Mutations in a nanobody designed against an Acaryochloris conserved domain protein

The target is a conserved domain protein from Acaryochloris, or possibly one domain of it: MDMKQLRERLNKRPEEIAVELNVALSTVRNWESGRHEPRLPISEIPQFLKTYQCSLDDAIAAAAASHKKFHGKKQS

The starting binder is a nanobody of 121 residues: QVQLQESGGGLVQAGGSLRLSCAASRSIDSLILMNWYRQPPGMQRELVATISSDGSTLYADSVKGRFTISRDRARNTVYLQMNSLKPEDTGVYYCNALEKGDDDDGYDSYWGQGTQVTVSS

Predicted starting complex, target first:
Amino acid sequence: MDMKQLRERLNKRPEEIAVELNVALSTVRNWESGRHEPRLPISEIPQFLKTYQCSLDDAIAAAAASHKKFHGKKQS
Amino acid sequence: QVQLQESGGGLVQAGGSLRLSCAASRSIDSLILMNWYRQPPGMQRELVATISSDGSTLYADSVKGRFTISRDRARNTVYLQMNSLKPEDTGVYYCNALEKGDDDDGYDSYWGQGTQVTVSS
């Protein structure tokens, strides 16, 4: 499961995530494209997991999947 | 347009099992992902399980270890195997499918009509 799928499965638009997490829309889009991985203070992790309705392990796997897709598949 | 039809709901005793099916009107290979949602009586609809196009799955904490989402690509059907059922699993279960929309961030979302699951104590 990648970052875009984490959002999509909730039937949410990227704008909704951005509002819930108080981040720029471009931040959410960069997570989903894999250009950037999420980098959060420890204090913000509970809200991140609540917004995406996932475990920390699911979030780690999704961030890694998106990052790998951005960097790995474009080299082929 | 994707048409979804759920089946397999019913009345079951606590501790029992049911298998729900969701037949899609066209190939599920073209979909981004498929979900099972449920709506308990008097409550809002909640996500239960997801299966993505690459076969990866994700479950709500309340059903982990008891429910399994799977698919049969040849039959364009997604299943939800529900074991160790509890009264709190009672609700209308909906199949949901997402297809990539026309814009980069968009998706088209399709819903079945739902199937009732009732778990008696």
């Amino acid at each position: 499961m990648d970052m875009k799928q984490l959002r999509e499965r909730l039937n949410k638009r990227p704008e909704e995530i951005a509002v819930e997490l108080n981040v720029a829309l471009s931040t959410v889009r960069n997570w989903e494209s894999g250009r950037h991985e999420p980098r959060l203070p420890i204090s913000e992790i509970p809200q991140f997991l609540k917004t995406y309705q996932c475990s920390l392990d699911d979030a780690i796997a999704a961030a890694a999947a998106s990052h790998k897709k951005f960097h790995g598949k474009k080299q082929s | 347009q994707v048409q979804l039809q759920e089946s397999g709901g019913g009345l079951v005793q606590a501790g029992g099992s049911l298998r729900l099916s969701c037949a899609a009107s066209r190939s599920i290979d073209s979909l981004i992902l498929m979900n099972w949602y449920r709506q308990p009586p008097g409550m809002q609809r909640e996500l239960v399980a997801t299966i993505s196009s690459d076969g990866s799955t994700l479950y709500a904490d309340s059903v982990k270890g008891r429910f399994t989402i799977s698919r049969d690509r040849a039959r364009n059907t997604v299943y939800l195997q529900m074991n160790s059922l509890k009264p709190e699993d009672t609700g209308v279960y909906y199949c949901n499918a997402l297809e990539k929309g026309d814009d980069d961030d968009g998706y088209d979302s399709y819903w079945g009509q739902g199937t009732q699951v009732t778990v008696s104590s």

The site centres on target residues E8 and R9, in a helix near the N terminus, and N11, in the following loop. Binder I32, L33 and L98 lie against target E8, while binder N35 and Y37 hydrogen-bond to the backbone of target R9. Binder Y37, N96, Y107 and S109 surround target N11. On one flank CDR2 covers target M1, and on the other D105 of CDR3 forms a salt bridge with target R29.

Residues are numbered sequentially along each chain, not by an antibody scheme. All structures and outcomes are computed rather than measured, with each effect taken from a comparison of predicted interfaces.

Trial 1 makes S56T/L58I/L98D/S109D in the starting design and ranks far lower. Before the change, binder S56 and L58 contact target M1, binder L98 rests on target E8, and binder S109 hydrogen-bonds to target N11. The variant cannot be placed reliably on the target. An aspartate at 98 might be repelled by E8, but its effect cannot be separated from the other mutations.

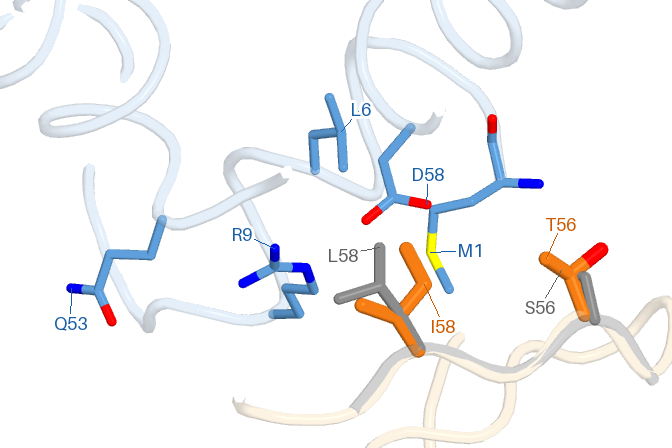
L58I and S56T laid onto the earlier pose, with old side chains gray, new ones orange, and target M1, R9 and D58 blue. Here and below, any dashes link polar atoms that lie close in one sampled model; the text goes by what most predictions agree on, which may be fewer bonds.

In trial 2, L58Y alone sends computed binding sharply down. This CDR2 leucine sits among target M1, R9 and D58. A tyrosine ring may be too large for that space, although the variant yields no dependable complex in which to check the fit.

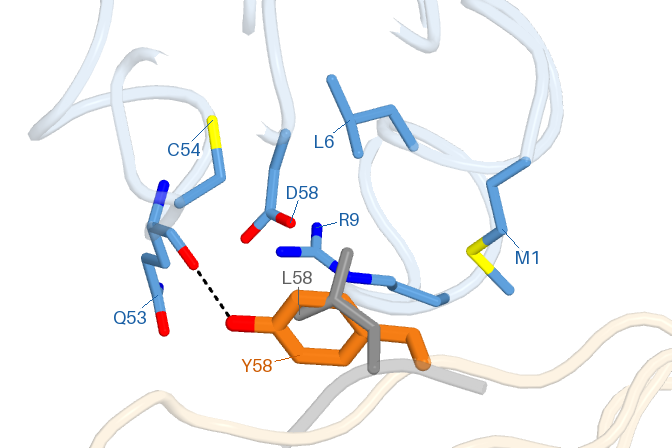
L58Y beside target M1, R9, Q53 and D58.

Trial 3 combines I32T/N35S/S52L/L58I, and predicted affinity is much lower. In CDR1, the mutations shrink the side chain lying on target E8 and shorten the one that reaches the backbone of target R9. In CDR2, they add bulk near target M1 and Q5 and reshape residue 58. The new binding mode is uncertain, and any of these changes could be responsible.

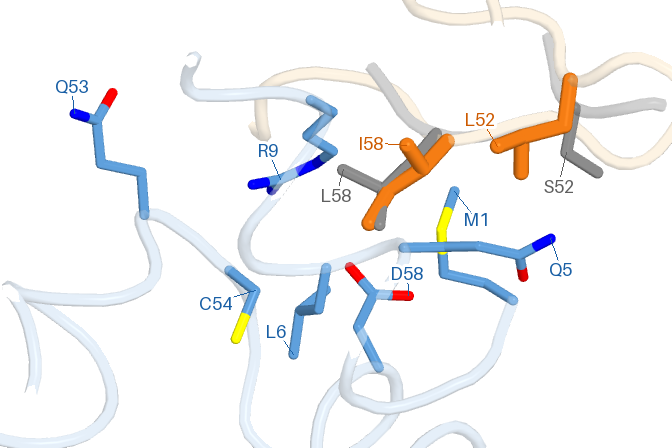
L58I and S52L with target M1, Q5, R9 and D58.

Trial 4, N96D, ranks far below the starting design. Binder N96, at the base of CDR3, hydrogen-bonds to target N11. Aspartate has nearly the same shape, but it is charged and lacks the amide's hydrogen-bond donor. No reliable pose results, which suggests that a neutral amide matters here.

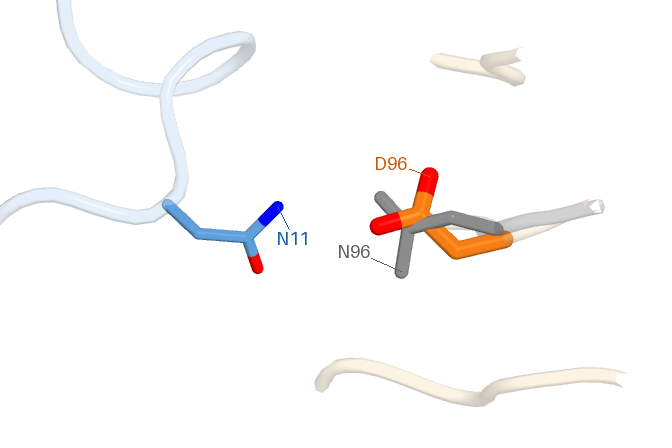
N96D laid onto the earlier pose, next to target N11.

With T50I in trial 5, computed binding goes down steeply. The CDR2 threonine lies against target M1 and R9, and the prediction gives no settled position for its replacement. Isoleucine keeps the branched shape but is larger and has no hydroxyl, so crowding or the loss of a polar group beside the arginine may be the cause.

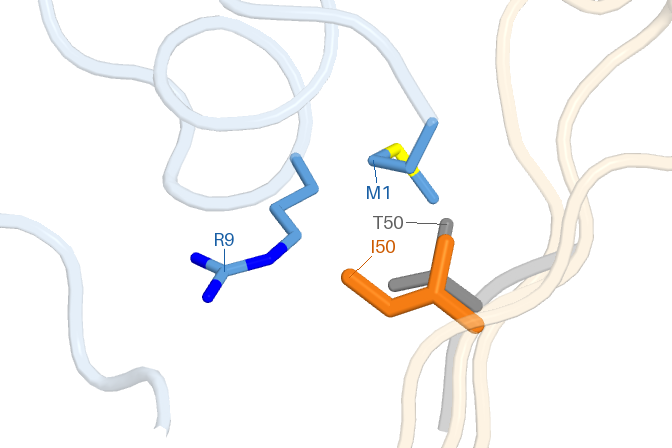
T50I with target M1 and R9.

Trial 6 introduces L33F/S52T/Y107H/S109L and ranks lower. Binder F33 keeps the leucine's contacts with target Q5, E8 and R9, and residue 52 stays at the margin. In CDR3, H107 rests on target E8 and gives up the tyrosine's hydrogen bonds to the backbone of target N11 and K12, while L109 touches N11 without the serine's hydrogen bond. Binder L47 also leaves target R9, and binder D105 loses its salt bridge to target R29. The lost polar contacts plausibly account for the decline, though no single mutation can be blamed.

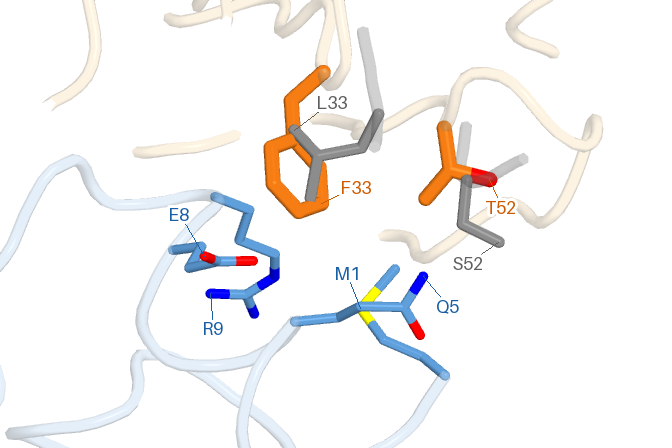
L33F and S52T with target M1, Q5, E8 and R9.

Trial 7 tests L33Q, for which predicted affinity is far lower. The CDR1 leucine spans target Q5, E8 and R9, and with glutamine the complex is no longer well defined. A polar amide may be poorly satisfied against the hydrocarbon portions of those side chains.

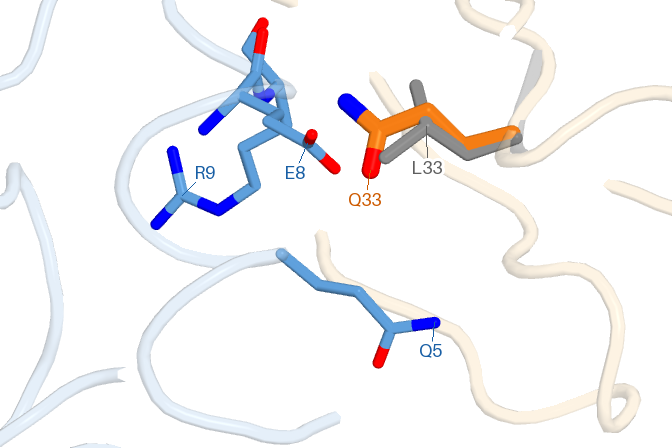
L33Q laid onto the earlier pose, with target Q5, E8 and R9.

L98Y, in trial 8, also ranks far lower. The CDR3 leucine lies against target E8 near the middle of the site. The tyrosine's contacts cannot be established, but its long, rigid ring may not fit in so central a position.

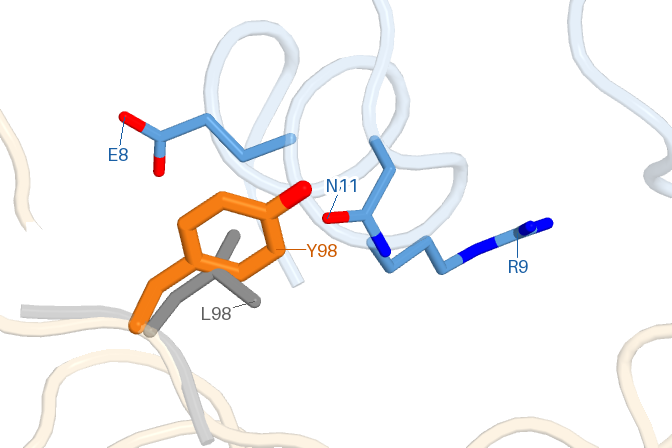
L98Y laid onto the earlier pose, with target E8, R9 and N11.

Trial 9 makes S56T/L58N/L98F/S109D, and computed binding falls a long way. The binder leucine over target M1 becomes polar, the one on target E8 becomes aromatic, and a charge arrives beside target N11. No trustworthy pose emerges. The result agrees with a dislike of rings at binder position 98 but does not isolate it.

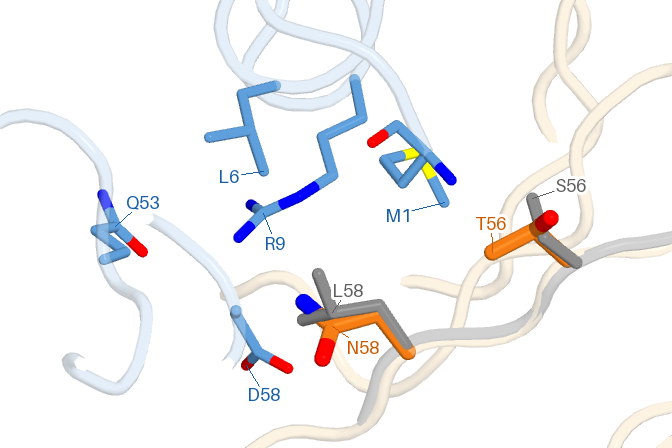
L58N and S56T laid onto the earlier pose, with target M1, R9 and D58.

Trial 10, Y107T, ranks higher than the starting design. The CDR3 tyrosine hydrogen-bonds to the backbone of target N11 and K12, whereas the threonine hydrogen-bonds to N11 and lies against target E8. Elsewhere, binder L98 gains contact with target R9, and binder D105 gains a backbone hydrogen bond with target R7. The smaller side chain may let the loop settle closer to the helix while retaining a polar link to N11. Y107T is carried forward in the best design so far.

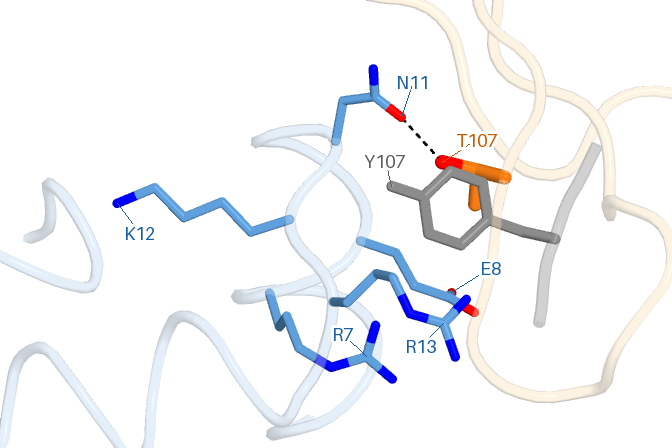
Y107T with target R7, E8, N11, K12 and R13.

Adding K100R in trial 11 leaves predicted affinity about the same. The CDR3 lysine has no consistent partner in this design. Arginine forms a salt bridge with target E8, and binder D104 gains one with target K4, but the arginine also comes near the positive charge of K4. Attraction and repulsion may offset each other, and the mutation is not kept.

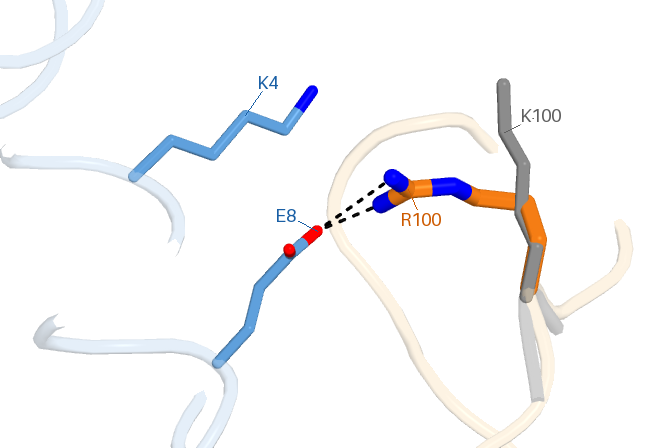
K100R with target K4 and E8.

In trial 12, N35D ranks far below the best design so far. The CDR1 asparagine hydrogen-bonds to the backbone of target R9, probably by donating to its carbonyl oxygen. Aspartate cannot donate in this way, which could explain why the variant finds no clear placement.

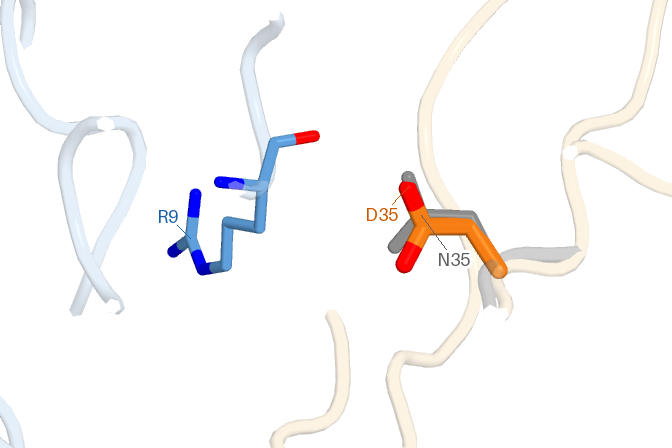
N35D laid onto the earlier pose, next to target R9.

Trial 13 brings in L33A/S52A/T57I/D108Y, and computed binding goes up. Alanine at binder position 33 gives up the leucine's contacts with target E8 and R9. Binder residues 52 and 57 only graze the target before and after, and 108 has no lasting contact in either form. Binder S56 gains packing against target M1, but CDR3 loses a salt bridge to target R13 and backbone hydrogen bonds with target K4 and R7. These contacts do not explain the gain. All four mutations join Y107T in the best design so far, and the credit belongs to the set.

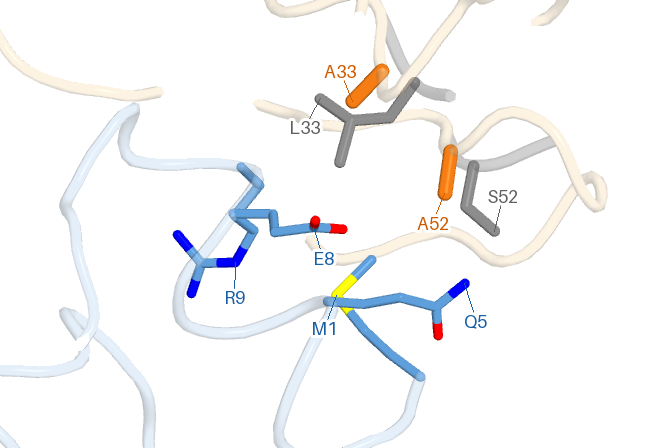
L33A and S52A with target M1, Q5, E8 and R9.

With L98I in trial 14, predicted affinity is higher again. The leucine at this stage touches target R9 and N11, and isoleucine keeps only R9. Around it, binder A33 comes against R9, binder T50 gains a hydrogen bond to the same arginine, and framework residue L47 meets target Q53. Moving the side-chain branch nearer the backbone appears to improve the fit around R9 without adding bulk. L98I is carried forward.

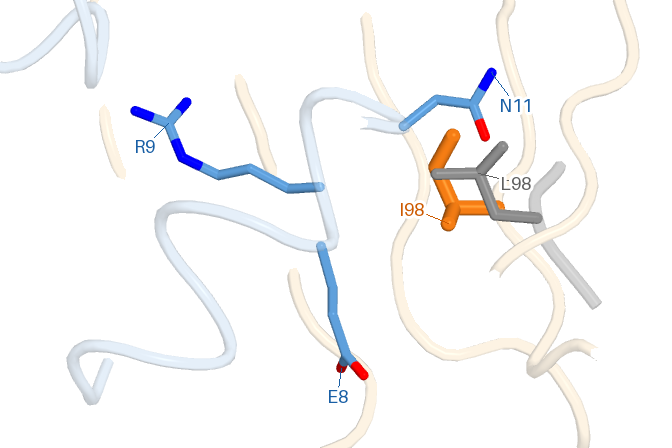
L98I with target E8, R9 and N11.

Trial 15 applies I32A/L58V/T107Y/S109D and ranks far lower. It trims the binder's hydrophobic contacts with target E8 and M1, restores the tyrosine replaced in trial 10, and puts a charge beside target N11. The resulting complex is too uncertain to interpret. Every variant containing S109D fares badly, but always in company with other mutations.

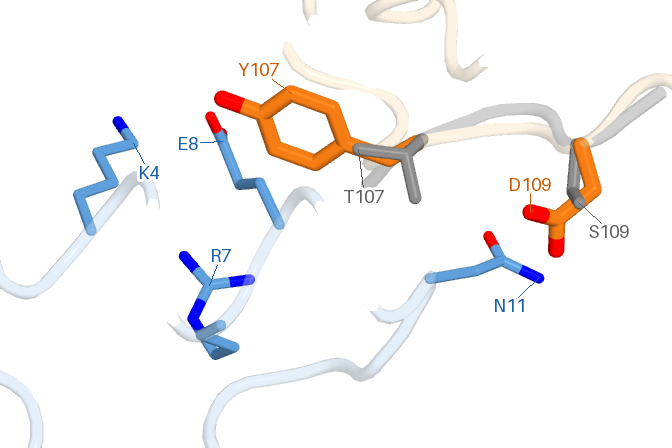
T107Y and S109D laid onto the earlier pose, with target K4, R7, E8 and N11.

In trial 16, S109V leaves computed binding essentially unchanged. In the best design so far, this CDR3 serine touches target N11 without a hydrogen bond. Valine does likewise, although binder L47 loses contact with target Q53. The hydroxyl seems dispensable in this setting, but valine brings no advantage and serine stays.

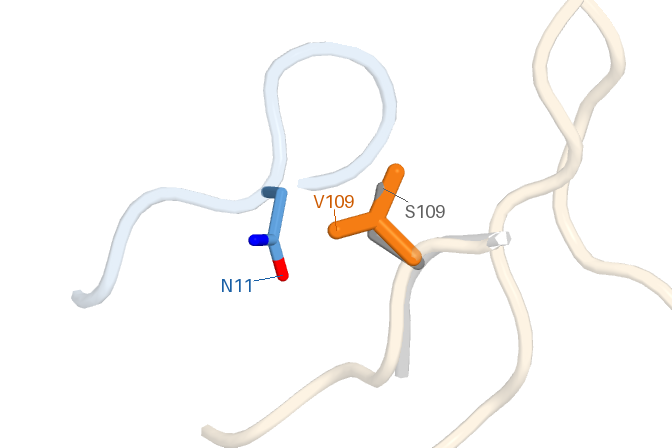
S109V next to target N11.

Trial 17 makes I32N/K100H/D104W/Y108S, and predicted affinity is lower. Binder N32 replaces packing on target E8 with a hydrogen bond. Binder K100 by now forms a salt bridge with E8, which histidine hardly reaches, and W104 loses the aspartate's backbone hydrogen bond with target K4. Binder residue 108 remains peripheral. The links from binder L47 to target Q53 and from binder D105 to target R13 also disappear, as does the hydrogen bond from binder T50 to target R9. A weaker polar network is a likely cause, and the set is not kept.

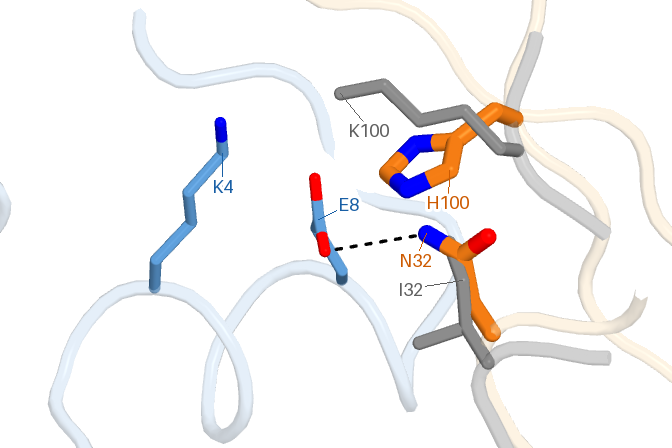
K100H and I32N with target K4 and E8.

The best design overall is that of trial 14, which carries L33A/S52A/T57I/L98I/Y107T/D108Y. It ranks far higher than the start, and its interface is predicted with confidence. The CDR3 contacts with target K4, R7 and R13 that lapse in trial 13 are present again.

Its sequence is: QVQLQESGGGLVQAGGSLRLSCAASRSIDSLIAMNWYRQPPGMQRELVATIASDGSILYADSVKGRFTISRDRARNTVYLQMNSLKPEDTGVYYCNAIEKGDDDDGTYSYWGQGTQVTVSS

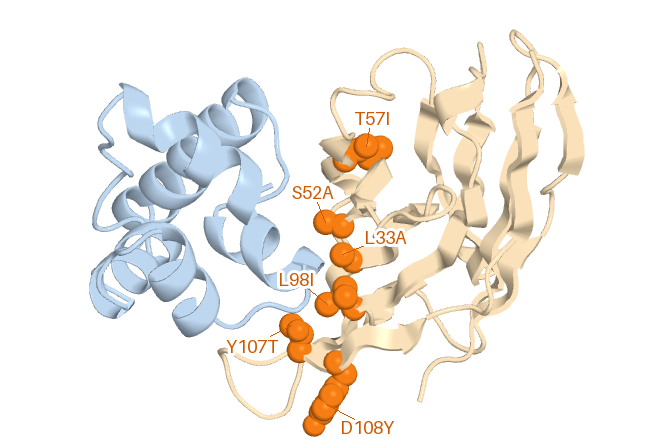
The whole final complex, with the target pale blue, the binder pale orange and the side chains that differ from the start as orange spheres.

For this target, the predictions favor a binder that surrounds target E8, R9 and N11 with compact, neutral side chains. The clearest preferences are isoleucine at binder position 98, against R9, and threonine at 107, touching E8 and hydrogen-bonding to N11. Asparagine is favored at binder positions 35 and 96, threonine at 50 beside R9, and leucine at 58 over target M1. Alanine suits position 33, at least with its accompanying mutations, and 109 accepts serine or valine. At the edge, the best design pairs binder D103 with target R13, binder D105 with target R13 and R29, and binder K100 with target E8, though no trial isolates the value of these salt bridges.

The changes to avoid, on these predictions, are aspartate at binder position 35 or 96, tyrosine at 58 or 98, isoleucine at 50 and glutamine at 33. Each alone is enough to bring computed binding sharply down.